# Successive mutations in a three-helix minibinder against a Bacteroidota ECF sigma factor

The target is an RNA polymerase sigma-70 factor of the ECF subfamily, from Bacteroidota.

Target sequence: MHRCEVTDEMLLNALKNHDSYAFEAIYHRYWRRLFVFVYQQMGSKDEAEEVLQDLMLSLWQNRSDSNIRNLRSYLFIAARNLVNMHYRKEINLRKYREFQLMQEVMESIPPENAVYEKELLDAIEKVLEKLPEKTACIFRMNKLDHVSVNKIATHMGLSDKAVEYHLSKSMKVMRKQLQRYLLAN

Starting binder sequence: MPFSREDIILVAGDLLQAAGRFFDRDTYRRFSPPFTRLLRSTDPDEQERLLDQMFDLYDEAVRRS

Modelled complex:
């Protein structure tokens, strides 16, 4: 008979009863996953650690009053909200709708349908040609070749924040110029 | 109390962004089908199930990286 694993629901119930071991177990279970998630949004290790510390402190402080039904979803949604508060970023569902529409076009074109794929790739390349050379290079490395922001920054002698600025700028232009391909119906 | 549709979509979108920045192309592409369906879904239970699917993909990818 295998040892039963402690579920998130069990940890959450124990946490509601002030169990500090349950709190530590949640921390260790989720720390790396939350760190990767927050660091990708912030680009700074120190700031990401600060957000995670604030998140875990909030979880402990509110342990008795929480309406948490899904611990994993709660932690990631709360982490996202803390990042937004840290930068005072505006939440904009329109951004994700535009991104999803572009992804649908890219994924809904069958690989063997060279006409649609070529047309989309040509449109992407035309947009890149309108961007400053540094910005276009950073976009190609990150979005097409999947090179990490940190590696791009090291390669180009920039800060991680500067690389993310170029990516944000290029994605804004890309979404605007490709919108018509997503709404062809 | 279930999460709002807006919270689900926004965190799912951030998972997709993180996947594009940290994981290889094959791993990243696995996130798009559940995200696309999530954006079209009007059923709260389906939305939460799709978010959980995206979390499972993310957890697996972080474990491998």
């Amino acid at each position: 008979m295998h040892r039963c694993e402690v579920t998130d629901e069990m940890l959450l119930n124990a946490l509601k009863n002030h169990d500090s071991y349950a709190f530590e177990a949640i921390y260790h279970r989720y720390w790396r996953r939350l760190f990767v998630f927050v660091y990708q949004q912030m680009g700074s290790k120190d700031e990401a650690e600060e957000v995670l510390q604030d998140l875990m402190l909030s979880l402990w402080q509110n342990r008795s009053d929480s309406n948490i039904r899904n611990l994993r979803s709660y932690l990631f949604i709360a982490a996202r909200n803390l990042v937004n508060m840290h930068y005072r970023k505006e939440i904009n569902l329109r951004k994700y709708r535009e991104f999803q529409l572009m992804q649908e076009v890219m994924e809904s074109i069958p690989p063997e349908n060279a006409v649609y794929e070529k047309e989309l790739l040509d449109a992407i390349e035309k947009v890149l040609e309108k961007l400053p050379e540094k910005t276009a290079c950073i976009f190609r490395m990150n979005k097409l070749d999947h090179v990490s922001v940190n590696k791009i920054a090291t390669h180009m002698g920039l800060s991680d924040k500067a690389v993310e600025y170029h990516l944000s700028k290029s994605m804004k232009v890309m979404r605007k110029q490709l919108q018509r391909y997503l709404l062809a119906n | 109390m279930p999460f709002s549709r807006e919270d689900i979509i926004l965190v799912a979108g951030d998972l997709l962004q993180a996947a594009g920045r940290f994981f290889d192309r094959d791993t990243y592409r696995r996130f798009s089908p559940p995200f696309t369906r999530l954006l079209r879904s009007t059923d709260p239970d389906e939305q939460e199930r799709l978010l959980d699917q995206m979390f499972d993909l993310y957890d697996e990818a972080v474990r491998r990286s």

All structures and outcomes below are computed, not measured, and experiments might show different effects on binding.

1. The first design places methionine at Arg25, glutamate at Phe55 and methionine at Tyr58. In the starting binder, Arg25 on helix 2 lies against the target's His146. On helix 3, Phe55 covers the target's Arg72, Ser73 and Phe76, while Tyr58 packs on Arg33, Phe37 and Phe76 and its side chain hydrogen-bonds to the backbone of Arg33 and Phe37. The calculation disfavors this design, and the starting binder remains the incumbent. The model cannot place the variant reliably, so no new contacts can be read. One likely factor is that methionine has no hydroxyl with which to replace tyrosine's hydrogen bonds.

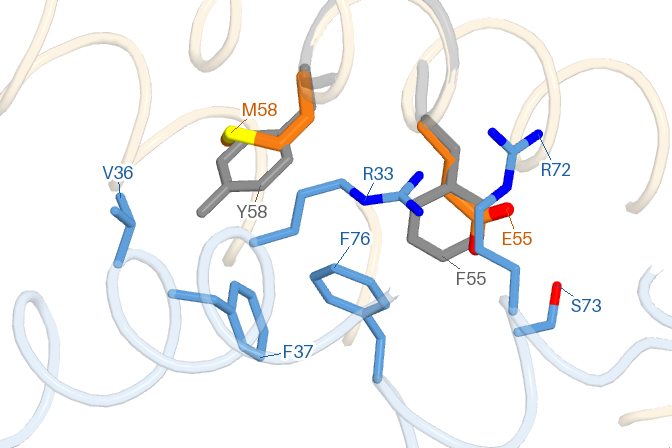
Glutamate in place of Phe55 and methionine in place of Tyr58, laid onto the earlier pose, with the old side chains gray, the new ones orange and target residues Arg33, Val36, Phe37, Arg72, Ser73 and Phe76 blue. The close-ups each come from a single predicted structure, whose polar contacts are dashed; the text counts only contacts that most of the models share.

2. Two mutations on helix 3 make up the next design: alanine in place of Leu51 and lysine in place of Phe55. Leu51 only grazes the target's Ser73, whereas Phe55 makes the broad contact with Arg72, Ser73 and Phe76 already described. The pair is disfavored by the calculation, and the incumbent stands. Again the predicted placement is too uncertain to show what the new residues touch. Lysine probably suits this spot poorly because it brings a positive charge towards the target's Arg72, though the alanine may also contribute.

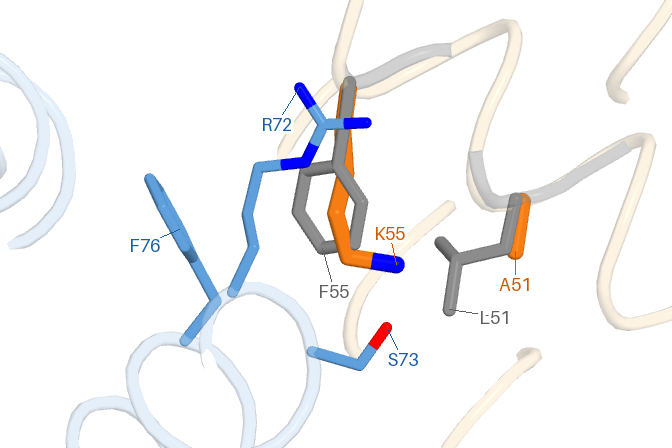
Alanine in place of Leu51 and lysine in place of Phe55, laid onto the earlier pose, with target residues Arg72, Ser73 and Phe76.

3. This design combines glutamine in place of Phe55 with tryptophan in place of both Val62 and Ser65. Val62, near the end of helix 3, packs on the target's Arg32 and Val36, and its backbone hydrogen-bonds to Arg32. Ser65, in the tail, also bonds to Arg32 through its backbone. The calculation disfavors the combination, so the incumbent is kept. No dependable pose emerges. Glutamine is polar and may be a weak substitute for phenylalanine against the target's Phe76, but the two bulky tryptophans cannot be excluded as the cause.

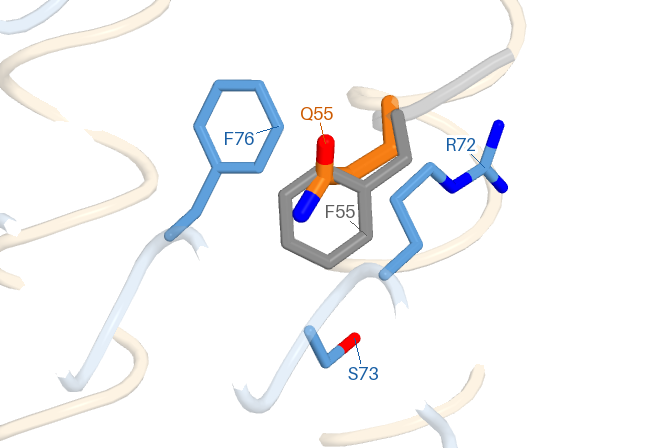
Glutamine in place of Phe55, with target residues Arg72, Ser73 and Phe76.

4. Here asparagine replaces Asp14, glutamine replaces Leu15 and leucine replaces Phe35. Asp14 on helix 1 forms a salt bridge with the target's Arg80, hydrogen-bonds to Tyr96 and packs on Phe37 and Gln41. Its neighbor Leu15 packs on Phe37 and Phe76, and Phe35 on helix 2 packs on Tyr96 and Gln100. Strongly disfavored by the calculation, the design leaves the incumbent in place. Its contacts cannot be read with confidence. Asparagine carries no charge, so losing the salt bridge to Arg80 is a plausible part of the penalty.

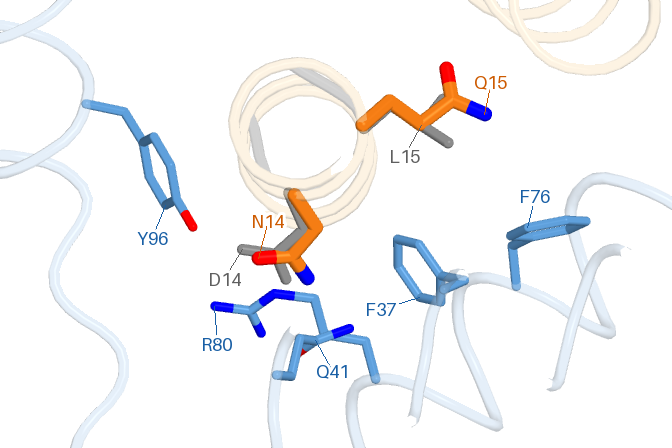
Asparagine in place of Asp14 and glutamine in place of Leu15, laid onto the earlier pose, with target residues Phe37, Gln41, Phe76, Arg80 and Tyr96.

5. Tyrosine in place of Met1, methionine in place of Ile9 and asparagine in place of Arg29 form the fifth design. Met1, at the start of the chain, lightly touches the target's Asn67 and Arg69. Ile9 on helix 1 packs on Leu93, and Arg29 on helix 2 makes only slight contact with Glu107. The calculation neither favors nor disfavors the change, and the incumbent is retained. Tyr1 gains a backbone-to-backbone hydrogen bond with Asn67, while Met9 and Asn29 hold no steady contact. The binder also shifts, and Glu6, Leu10 and Asp14 each lose a packing contact. These gains and losses may roughly cancel.

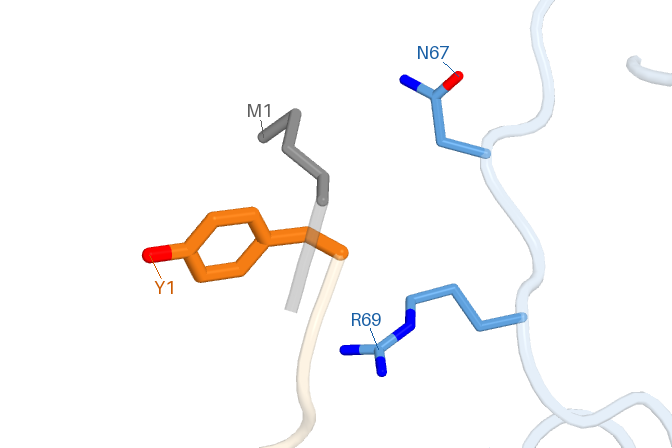
Tyrosine in place of Met1, with target residues Asn67 and Arg69.

6. The next mutations are alanine in place of Gly13, leucine in place of Phe55 and glutamate in place of Asp59. Gly13 on helix 1 brushes the target's Tyr96. Phe55 packs on Arg72, Ser73 and Phe76, and Asp59, one helical turn further on, packs on Arg33 and forms salt bridges with Arg33 and Arg72. This design is favored by the calculation and becomes the incumbent. Leu55 still covers Arg72 and Phe76 but leaves Ser73, and Glu59 keeps both salt bridges. In the shifted pose, Asp45 gains a salt bridge with Arg69, while Glu6, Ile9 and Leu10 lose packing on helix 1. Extra charge pairing may help, though the three mutations cannot be separated.

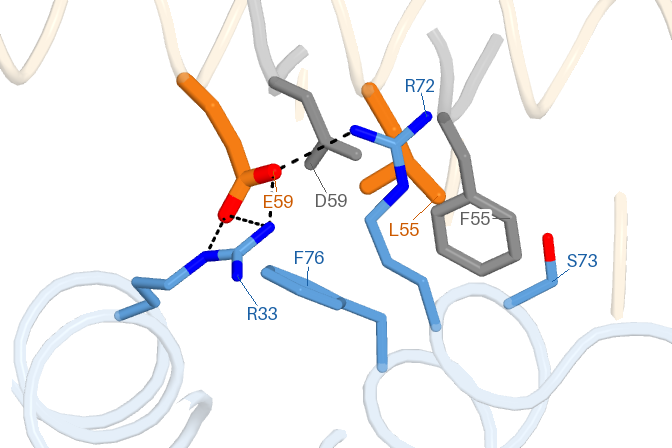
Leucine in place of Phe55 and glutamate in place of Asp59, with target residues Arg33, Arg72, Ser73 and Phe76.

7. Four mutations are now combined: asparagine in place of Leu10, leucine in place of Arg40, isoleucine in place of Leu55 and alanine in place of Glu59. Leu10 packs on the target's Arg80 and Tyr96, and the side chain of Arg40 on helix 2 hydrogen-bonds to the backbone of Met106. Leu55 packs on Arg72 and Phe76, and Glu59 bridges Arg33 and Arg72. The calculation strongly disfavors the set, and the incumbent holds. No trustworthy pose is available. Uncharged alanine cannot form salt bridges with the two arginines, which probably accounts for some of the loss.

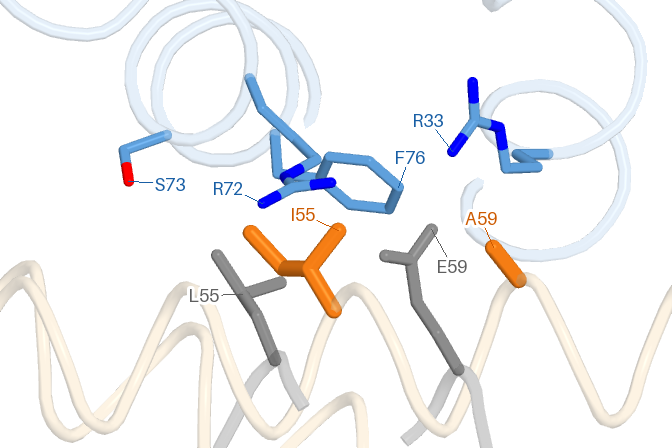
Isoleucine in place of Leu55 and alanine in place of Glu59, with target residues Arg33, Arg72, Ser73 and Phe76.

8. At the start of the chain, glycine takes the place of Met1 and arginine the place of Pro2. Met1 lightly touches the target's Asn67, and Pro2 has no steady contact. The calculation favors this design, which becomes the incumbent. Gly1 now grazes both Asn67 and Arg69, while Arg2 comes close to Arg69, a residue of the same charge. The pose moves, and Gln17 loses its contacts with Lys95. None of this explains the improvement, since two like charges would be expected to repel.

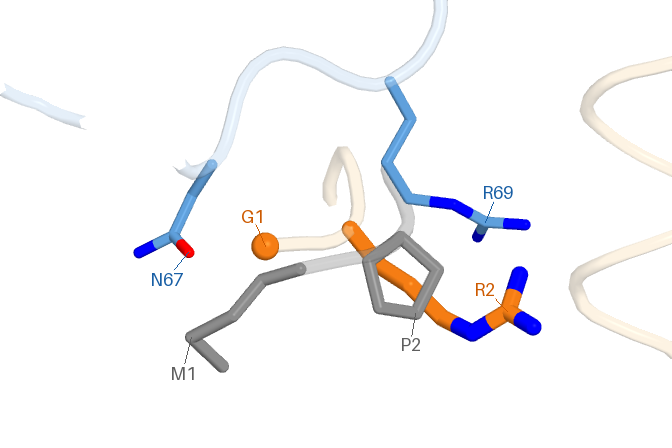
Glycine in place of Met1 and arginine in place of Pro2, with target residues Asn67 and Arg69.

9. Asparagine replaces two charged residues, Arg2 and Glu48. Both lie near the target's Arg69: Arg2 as a like charge, Glu48 on helix 3 as a salt-bridge partner. This design is disfavored by the calculation, and the incumbent remains. Asn2 only grazes Arg69, Asn48 has no steady contact, and the pose shifts. Loss of the attraction between Glu48 and Arg69 is a reasonable explanation, though the change at position 2 may matter too.

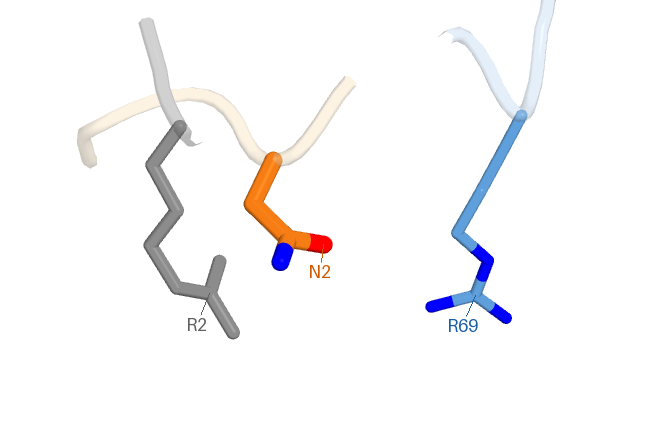
Asparagine in place of Arg2, with target residue Arg69.

10. Proline in place of Phe3 is paired with phenylalanine in place of Leu55. Phe3, in the leading loop, packs on the target's Ser73, Tyr74 and Ile77. Leu55 packs on Arg72 and Phe76, and its replacement restores the residue of the starting binder. The pair is strongly disfavored by the calculation, so the incumbent is unchanged. The model offers no reliable pose, and the earlier contacts do not show which mutation is responsible.

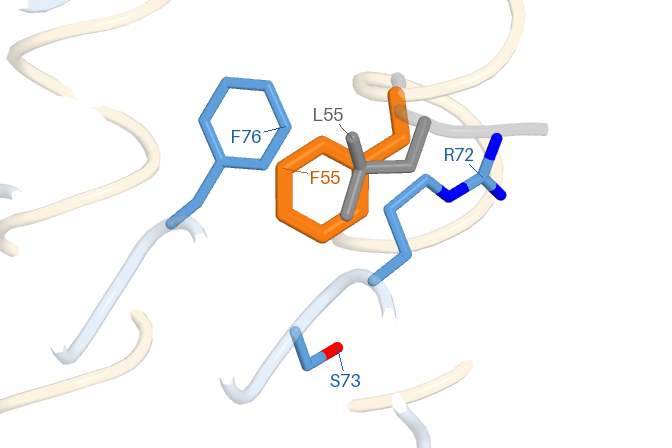
Phenylalanine in place of Leu55, with target residues Arg72, Ser73 and Phe76.

11. On helix 1, phenylalanine replaces Asp7 and lysine replaces Phe22. Asp7 packs on the target's Ile77, and Phe22 packs on Gln40. Against the incumbent, which is kept, the calculation strongly disfavors this design. Its placement is too uncertain for contacts to be assigned. Phenylalanine is much larger than aspartate and may not fit in the same space, but the loss of the aromatic ring at position 22 could be equally important.

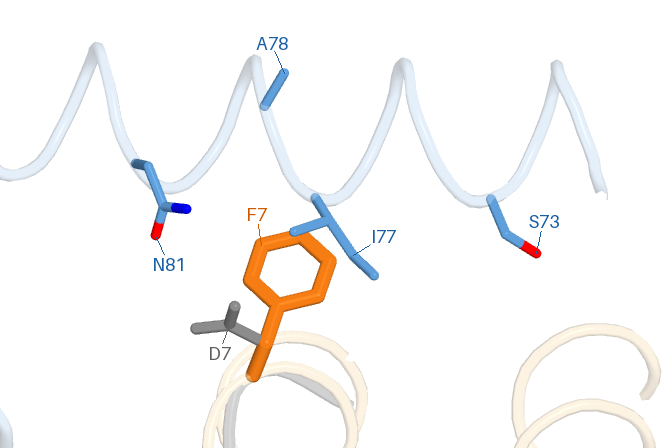
Phenylalanine in place of Asp7, laid onto the earlier pose, with target residues Ser73, Ile77, Ala78 and Asn81.

12. Serine in place of Arg2, proline in place of Leu51 and valine in place of Leu55 come next. Arg2 sits near the target's Arg69, Leu51 now packs on Ile77, and Leu55 packs on Arg72 and Phe76. The incumbent survives, as the calculation strongly disfavors the trio. No confident contacts are predicted. Proline commonly disrupts a helix, so its introduction within helix 3 is a likely contributor.

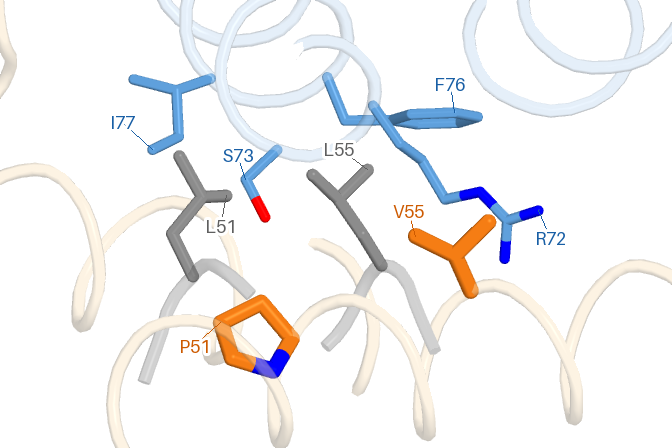
Proline in place of Leu51 and valine in place of Leu55, with target residues Arg72, Ser73, Phe76 and Ile77.

13. A single mutation, alanine in place of Thr36, is made on helix 2. Thr36 does no more than graze the target's Gln103. The calculation favors the design, which becomes the incumbent. Because nothing else is altered, the effect belongs to this mutation. Ala36 makes no steady contact and the pose shifts, so the contacts themselves do not explain the gain.

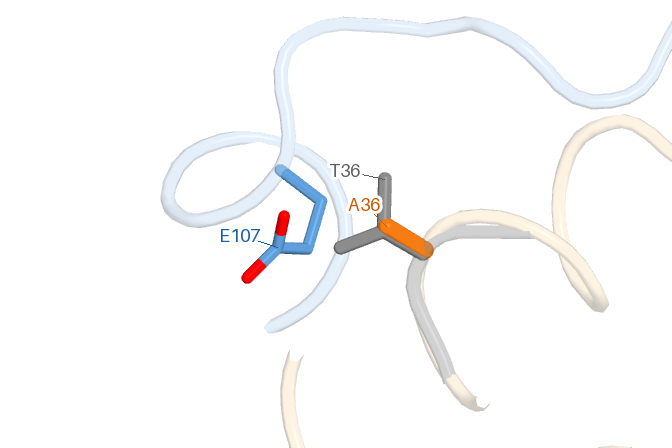
Alanine in place of Thr36, with the old binder laid onto the new pose and target residue Glu107.

14. This design has aspartate in place of Phe23, phenylalanine in place of Leu39 and leucine in place of Glu48. Phe23, between helices 1 and 2, grazes the target's Gln40, and Leu39 on helix 2 grazes Gln103. Glu48 forms a salt bridge with Arg69. It is strongly disfavored by the calculation, and the incumbent stays. Asp23 and Phe39 find no steady contact, while Leu48 lightly touches Arg69, Ser73 and Ile77. Packing by Phe3 on Ser73, Asp7 on Ile77 and Phe22 on Gln40 also disappears. Leucine cannot replace glutamate's charge beside Arg69, which may explain part of the result.

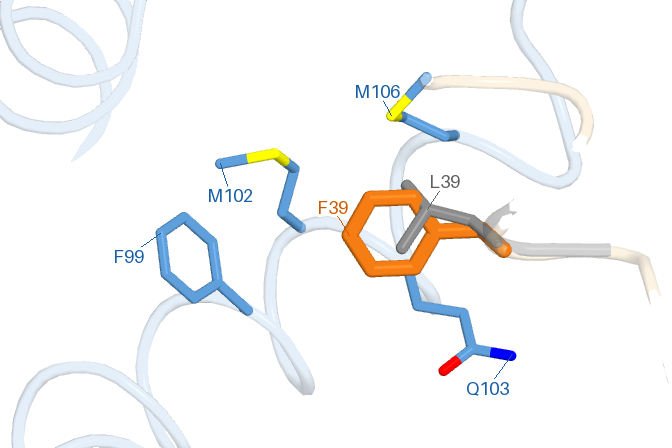
Phenylalanine in place of Leu39, with the old binder laid onto the new pose and target residues Phe99, Met102, Gln103 and Met106.

15. Methionine replaces Leu16, tyrosine replaces Leu51 and lysine replaces Glu59. Leu16 on helix 1 has no steady contact with the target, Leu51 packs on Ile77, and Glu59 holds its salt bridges with Arg33 and Arg72. The calculation strongly disfavors the combination, leaving the incumbent as it was. The pose is not reliable. Lysine would put a positive charge near two arginines, so repulsion is a likely contributor.

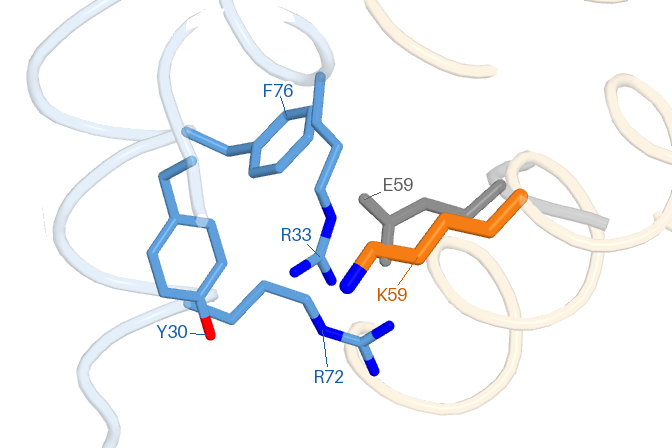
Lysine in place of Glu59, laid onto the earlier pose, with target residues Tyr30, Arg33, Arg72 and Phe76.

16. Four mutations near the start of the binder are tried together: proline in place of Phe3, valine in place of Ile9, glycine in place of Leu10 and alanine in place of Gly20. Phe3 packs on the target's Ser73, Tyr74 and Ile77, and Leu10 on Arg80 and Tyr96. Ile9 and Gly20 have no steady contact. The calculation favors this design, and it becomes the incumbent. Pro3 keeps only Ile77, Val9 packs on His146, and the backbone of Gly10 hydrogen-bonds to Arg80. Ala20 remains without contact. As the pose shifts, Glu6 reaches His146 and Val147, and Ala13 reaches Glu98, while Leu51 loses Ile77. The new contacts near His146 may help, but no single mutation can be credited.

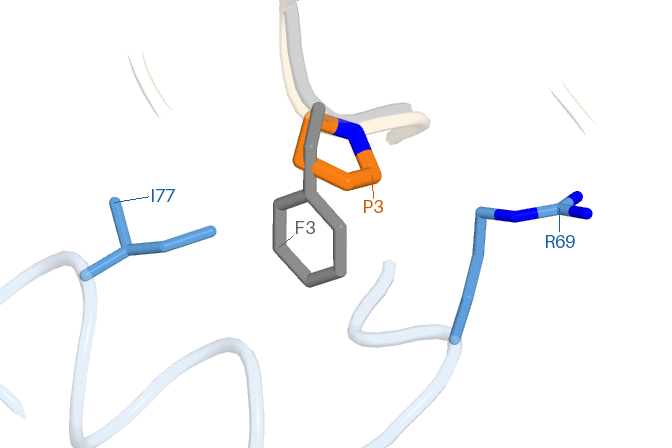
Proline in place of Phe3, with the old binder laid onto the new pose and target residues Arg69 and Ile77.

17. Glycine is placed at Arg5, alone. Arg5, at the beginning of helix 1, makes a slight contact with the target's His146. By the calculation this mutation is neither favored nor disfavored, and the incumbent is kept. Gly5 touches nothing steadily, and the salt bridge between Asp45 and Arg69 is lost. The simplest inference is that Arg5 contributes little to predicted binding.

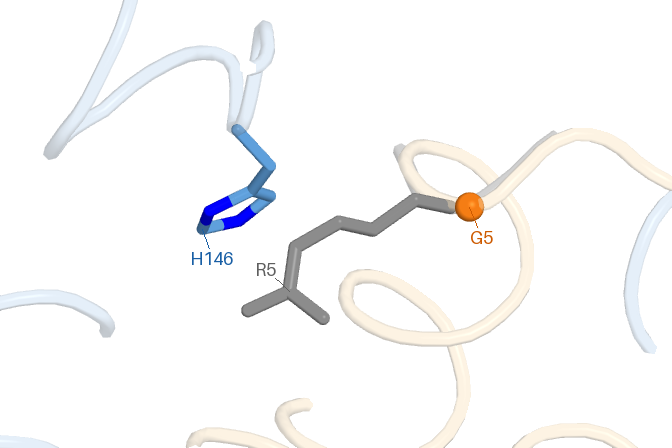
Glycine in place of Arg5, with target residue His146.

The best design overall is therefore the sixteenth, which also carries the mutations of designs 6, 8 and 13. The calculation strongly favors it over the starting binder.

Final binder sequence: GRPSREDIVGVAADLLQAAARFFDRDTYRRFSPPFARLLRSTDPDEQERLLDQMLDLYEEAVRRS

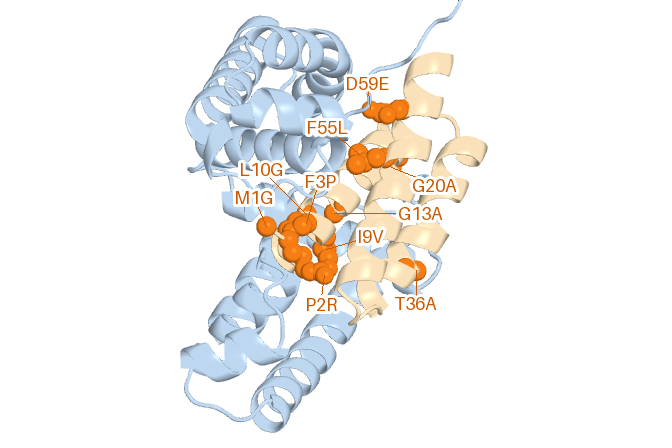
The whole final complex, with the target pale blue, the binder pale orange and the side chains that differ from the start shown as orange spheres.

The predictions favor a binder that meets this target with both charge and greasy surface. On helix 3, acids at positions 45, 48, 52, 56 and 59 face the target's Arg33, Arg69 and Arg72. Position 59 accepts aspartate or glutamate, while alanine and lysine appear only in strongly disfavored combinations. Replacing Glu48 with asparagine or leucine also coincides with losses. On helix 1, Asp14 pairs with Arg80, and its one replacement, by asparagine, belongs to a strongly disfavored design.

Between these charges, position 55 needs a hydrophobic side chain against Phe76. Leucine is present in the best design; glutamate, lysine and glutamine all occur in disfavored ones. So do isoleucine, valine and a return to phenylalanine, always with other mutations, so the preference for leucine is suggestive only. Tyr58 offers both an aromatic ring and hydrogen bonds, and methionine there is part of a disfavored design. Val11 and Leu15 on helix 1, and Phe35 and Leu39 on helix 2, supply further hydrophobic contact.

Small residues are acceptable at some positions: alanine at 36 is favored on its own, and glycine at 10 belongs to a favored set. The predictions advise against removing acids that face arginines, adding positive charge at positions 55 or 59, and placing proline within helix 3. Arg2 is an exception to simple charge logic, favored together with Gly1 despite lying near Arg69, and the contacts do not say why.